Side-chain substitutions in a minibinder against a bacterial tetraphosphatase

The target is the HD domain of the symmetrical bis(5'-nucleosyl)-tetraphosphatase from Halalkalibacterium halodurans.

Target sequence: RYQHTIGVMETAIDLAKLYGADQQKAELAAIFHDYAKFRDKNEMRTLIREKLSQQDILFYGDELLHAPCGAYYVREEVGIEDEDVLQAIRFHTTGRPNMSLLEKIIFLADYIEPN

Starting binder sequence: LSEAELQGFANLTPDLRAVVSGMIADLVNQVHAVSALPDSAISRRERARQEREILDEMFRVIDGFAAGLERIERAKRRVAQ

The predicted pose of the binder on its target:
């Protein structure tokens, strides 16, 4: 597990405390936010084409594939089905319109963590 | 939408993200400056208040970013019509 992942987790928990979000969900989303970071890029592109409804991800560049694919893999391989957690993983790089507080917390924690 | 249209809209997000990244980096520097003040220069309560105000501003920047993404999504819908 990377130093960055620990930094994101600690930052997300602190923000959740300050802003009144679910701390356990913040911890869980942070732990798994980069789950697909080093997964094969061609595998991820195939996953997006075949399984994910959001196809515009394919046009954002390879460095952004891991967030939506990671949400899929975390559901399928880890068995996390909490939609708040999965959406926070899914959108932690690109964001989206009308982000939840948890989604904003993970997005921000990924930017600002000290490592 | 065609591939060319999807790529055109995707190309708008790097500039928006770069602006947001720069604004957040400036706010991180401000938080660090407040955090680094000695206790002799600022009470713990006032430090926490100023740190919270800067964090609140980070969330406002994120809300502005989300509004920018909404404008892009609305433009995509108009082209698809």
């Amino acid at each position: 597990r990377y130093q960055h992942t620990i930094g994101v987790m600690e930052t997300a928990i602190d923000l959740a405390k300050l802003y009144g979000a679910d701390q356990q969900k913040a911890e869980l989303a942070a732990i798994f936010h980069d789950y697909a970071k080093f997964r094969d890029k061609n595998e991820m592109r195939t996953l997006i084409r075949e399984k994910l409804s959001q196809q515009d991800i394919l046009f954002y560049g390879d460095e952004l594939l891991h967030a939506p694919c990671g949400a899929y893999y975390v559901r399928e391989e880890v068995g996390i089905e909490d939609e708040d957690v999965l959406q926070a993983i899914r959108f932690h790089t690109t964001g989206r319109p009308n982000m939840s507080l948890l989604e904003k917390i993970i997005f921000l924690a990924d930017y600002i963590e000290p490592n | 939408l065609s591939e060319a249209e999807l790529q055109g809209f995707a190309n708008l997000t790097p500039d928006l993200r770069a602006v947001v990244s720069g604004m957040i980096a400036d706010l991180v520097n401000q938080v660090h400056a407040v955090s680094a003040l000695p206790d002799s220069a600022i009470s713990r309560r006032e430090r926490a208040r100023q740190e919270r105000e800067i964090l609140d501003e980070m969330f406002r920047v994120i809300d502005g970013f989300a509004a920018g993404l909404e404008r892009i999504e609305r433009a995509k819908r108009r082209v698809a019509q």

Every structure and binding outcome described here is a computed prediction, and none has been measured.

The first variant carries V61L, in the binder's second helix, and its predicted consequence for complex formation is a loss. Neither valine nor leucine keeps a steady contact with the target, but contacts shift along the first helix. Binder Q7 loses its hydrogen bond to the backbone of target F59, binder A10 and S21 leave target Y60 and Y111 respectively, and binder T13 and P14 meet Y60. The larger side chain may alter how the helices sit together. The starting design remains the current lead.

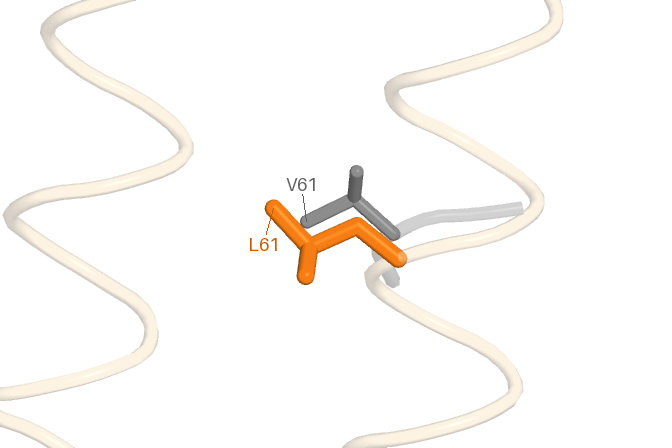
V61L is shown with the old side chain gray and the new one orange; target residues, blue in close-ups, are too distant to appear here. Only one of the repeated predictions is pictured each time, with dashes for its possible hydrogen bonds; a bond that most other predictions lack is treated as absent in the text.

In comparison to the current lead, the binder carrying P14L shows a gain in predicted affinity. Proline at this first-helix position has no lasting contact, whereas leucine rests against target Y60, and neighboring binder T13 joins it. Covering the aromatic ring with a nonpolar side chain probably helps, and removing proline's backbone constraint may contribute. This variant becomes the current lead.

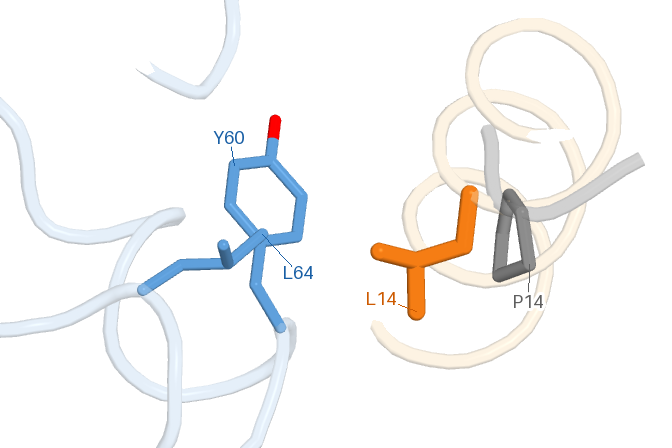
P14L is shown with target Y60 and L64.

The modelled consequence of S21D, also in the first helix, is preserved binding. Serine already lies against target Y111, and aspartate keeps that contact while adding a hydrogen bond. Meanwhile, binder R17 loses touch with target L64. That loss, or the cost of drawing a charged group out of water, may cancel the value of the new bond. The substitution is not kept.

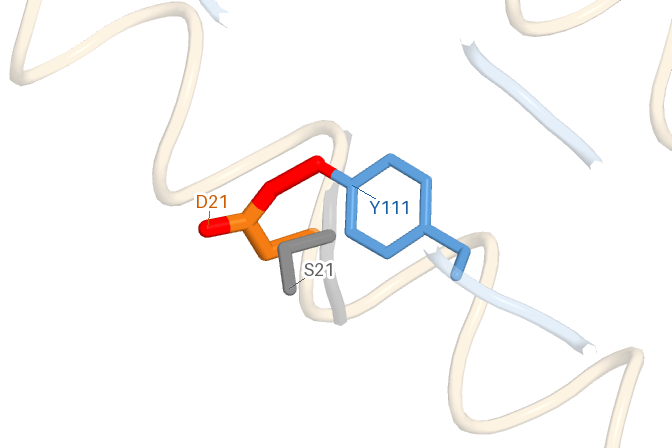
S21D is shown with target Y111.

With L12Q/T13V/S35R/F65Y, the binder is expected to engage the target slightly more readily. In the first helix, position 12 stays off the interface, V13 lies against target Y60 as threonine does, and R35 grazes target I112 where serine has no steady partner. In the second helix, Y65 retains phenylalanine's contacts with target T94 and F107 and adds a hydrogen bond to the T94 backbone. Binder S21 also gains a hydrogen bond to target Y111. Tyrosine plausibly suits a site offering both a nonpolar surface and a backbone partner, but no single substitution can be credited. All four pass into the current lead.

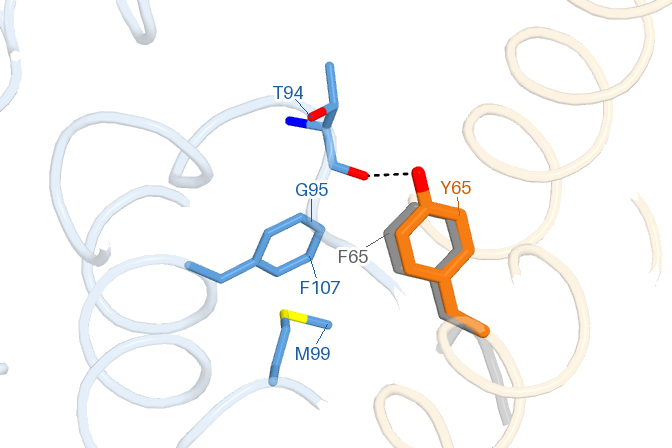
F65Y is shown with target T94, G95, M99 and F107.

R35I is predicted to leave the binder about as potent as the current lead. Arginine only brushes target I112, and isoleucine makes no steady contact, while binder R52 picks up target L18. Position 35 seems too peripheral for a hydrophobic side chain to find a partner. R35 stays.

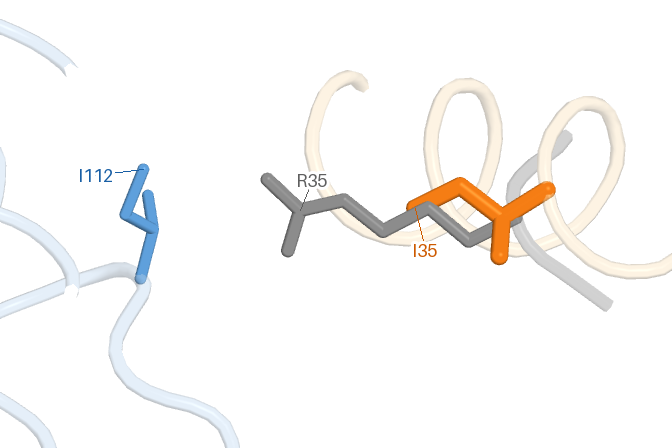
R35I is shown with target I112.

For A10W, in the first helix, the computed effect on complex formation is a large loss. Alanine fits against target F59 and Y60. Tryptophan keeps Y60 and reaches target L64 and T94, but gives up F59. Binder Q7 also loses both its packing and its backbone hydrogen bond with target F59, and binder V13 separates from Y60. New contacts elsewhere, such as binder L6 with target D56, do not compensate. The bulky ring likely pries a close-fitting stretch of helix out of place. Alanine is retained.

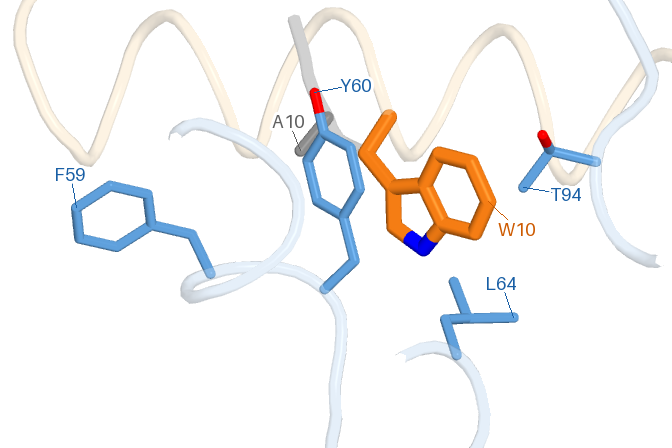
A10W is shown with target F59, Y60, L64 and T94.

Compared with the current lead, the binder carrying V28A gains predicted affinity. Valine in this part of the first helix touches target I112, whereas alanine sits against target Y111. Binder I24 now also reaches target F107, and binder I62 reaches target M99. A smaller side chain may let both helices settle more closely, and alanine generally favors a helix more than the beta-branched valine does. V28A joins the current lead.

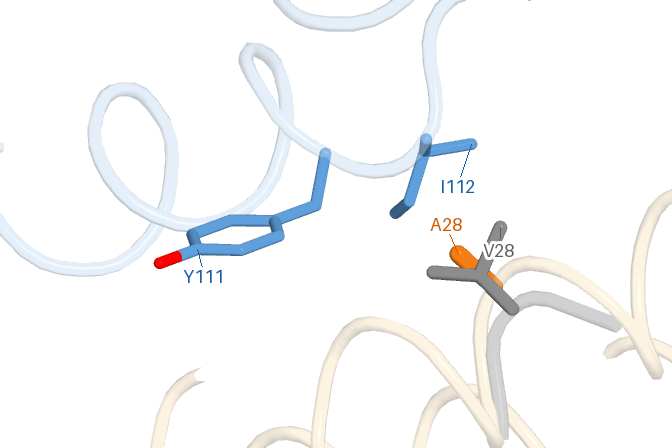
V28A is shown with target Y111 and I112.

The expected result of I24L, one helical turn earlier, is essentially unchanged binding. Leucine meets the same target residues as isoleucine, F107, L108 and Y111, although binder E3 loses contact with target F59. This hydrophobic patch appears to accept either branching pattern in a side chain of this size. The current lead keeps I24.

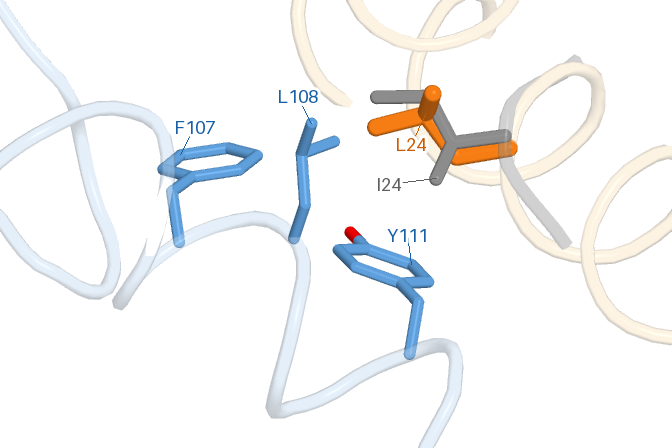
I24L is shown with target F107, L108 and Y111.

With F59S in its second helix, the binder is predicted to bind much as before. The binder's phenylalanine spans target Y19, L101, K104, I105 and L108, and serine holds on to none of them. The contacts of binder I24 with target F107 and binder I62 with target M99 also disappear. The contacts do not explain why so much packing can go at no apparent cost. The substitution is not carried forward.

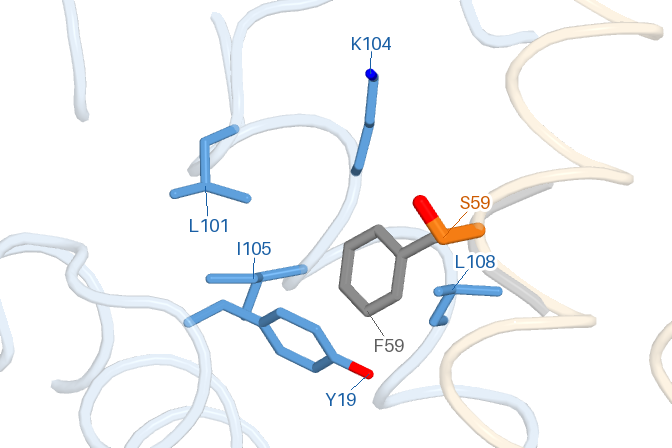
Binder F59S is shown with target Y19, L101, K104, I105 and L108.

F59M, at the same binder position, leaves modelled potency level with the current lead. Methionine, flexible and nonpolar, retains target Y19, K104 and L108 but misses L101 and I105. Binder R52 loses its hydrogen bond to target Y19, and binder I62 leaves target M99. Together with the serine variant, this suggests that the position is permissive despite its many neighbors. Phenylalanine stays.

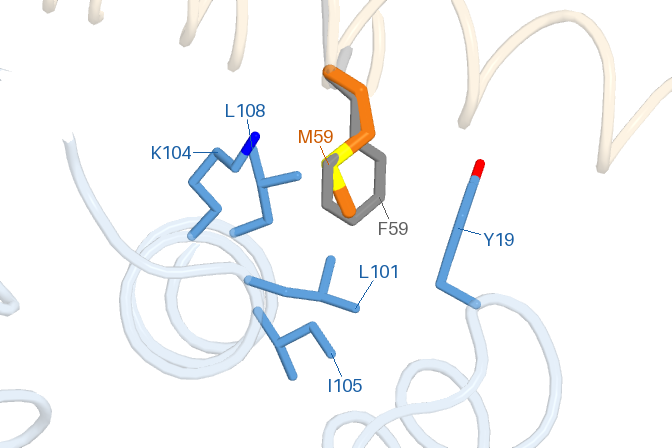
Binder F59M is shown with target Y19, L101, K104, I105 and L108.

I62V, in the second helix, makes no clear difference to predicted complex formation. Valine is one carbon smaller but still reaches target M99, K104, F107 and L108, while binder A28 slips away from target Y111. The shorter branched side chain apparently covers this surface well enough. The current lead is unchanged.

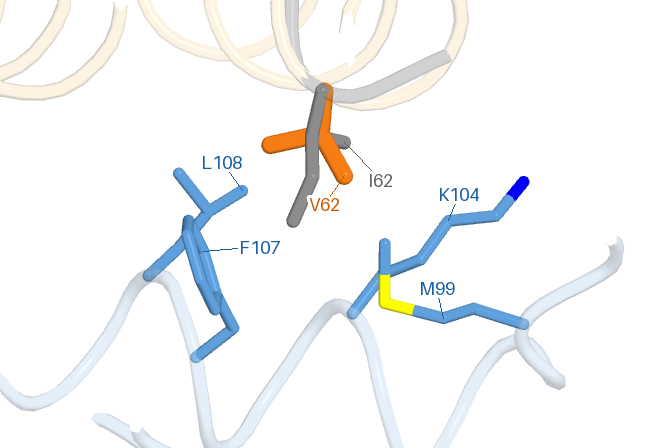
I62V is shown with target M99, K104, F107 and L108.

Relative to the current lead, the binder carrying E3M shows no appreciable change in computed affinity. Near the start of the first helix, glutamate and methionine both lean on target F59, and no other contact changes. The ring may simply need a few side-chain carbons beside it, which either residue supplies. E3 is retained.

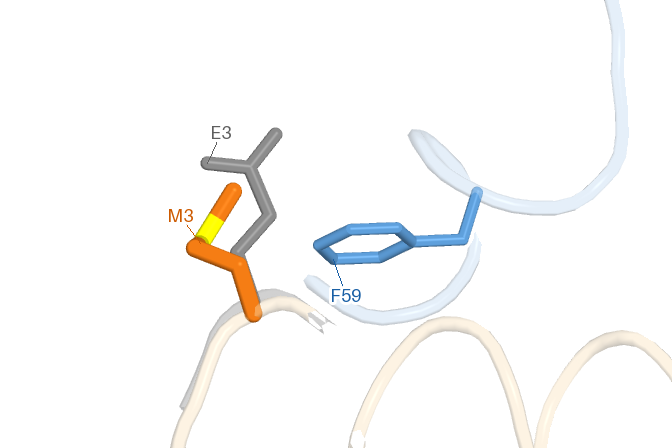
E3M is shown with target F59.

The predicted consequence of R17M, in the first helix, is binding of about the same strength. Arginine touches target L64 and donates a hydrogen bond to the backbone of target T93. Methionine keeps L64 and trades that bond for packing against target T94. Binder A25 gains target Y111, while binder I24 and Y65 both lose target F107. These gains and losses may balance, and arginine stays.

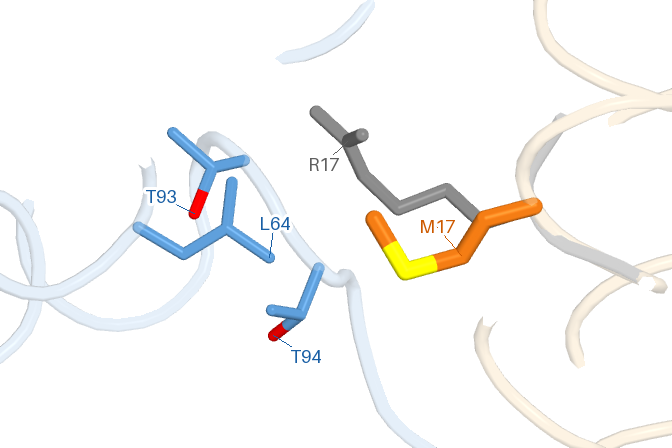
R17M is shown with target L64, T93 and T94.

With A66V in the second helix, the binder is expected to bind as readily as before. Alanine only skims the target loop from R96 to M99. Valine makes firmer contact with target P97 and M99, but binder I62 loses M99, so one contact may merely replace another. The substitution is not kept.

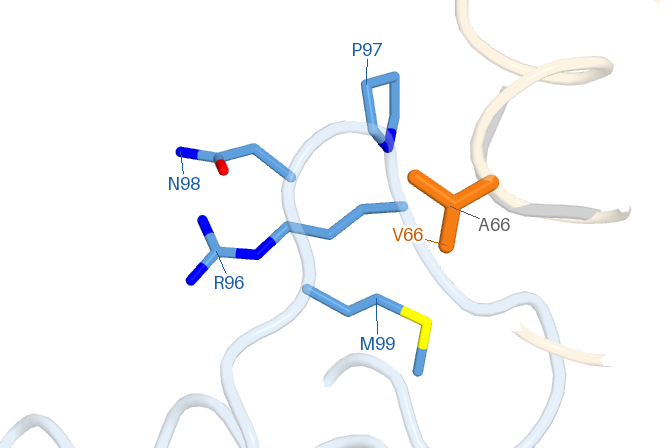
A66V is shown with target R96, P97, N98 and M99.

The best design overall carries L12Q/T13V/P14L/V28A/S35R/F65Y. Its predicted binding is far better than that of the starting design, and its interface is modelled with confidence.

Final binder sequence: LSEAELQGFANQVLDLRAVVSGMIADLANQVHAVRALPDSAISRRERARQEREILDEMFRVIDGYAAGLERIERAKRRVAQ

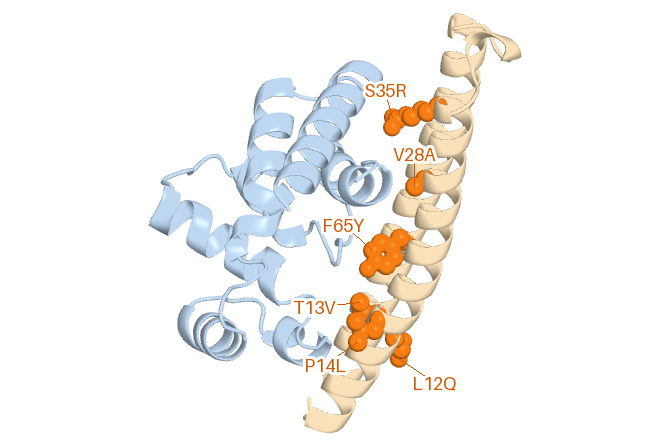
The whole final complex is shown with the target pale blue, the binder pale orange and the side chains that differ from the start as orange spheres.

The predictions favor a binder that lays closely fitting, mostly nonpolar side chains over two target surfaces. At target F59 and Y60, they prefer a small alanine to tryptophan at binder position 10 and leucine to proline at 14, with binder Q7 bonding to the target backbone. Along the target helix from K104 to I112, they favor alanine over valine at binder position 28, and accept isoleucine or leucine at 24 and isoleucine or valine at 62.

Polar contacts accompany this packing. Binder Y65 bonds to the backbone of target T94, although its benefit is not isolated. Binder D63 and K76 form salt bridges with target K104 and D56 respectively, and binder R52 and D56 bond to target Y19, but no variant substitutes these four residues. Binder positions 3, 17, 21, 35, 59 and 66 tolerate the single substitutions tried, so an extra hydrogen bond or more hydrophobic surface does not by itself improve predicted affinity. The predictions argue against added bulk at binder position 10, where the fit appears tight, and against leucine at 61, which may disturb the interface without being part of it.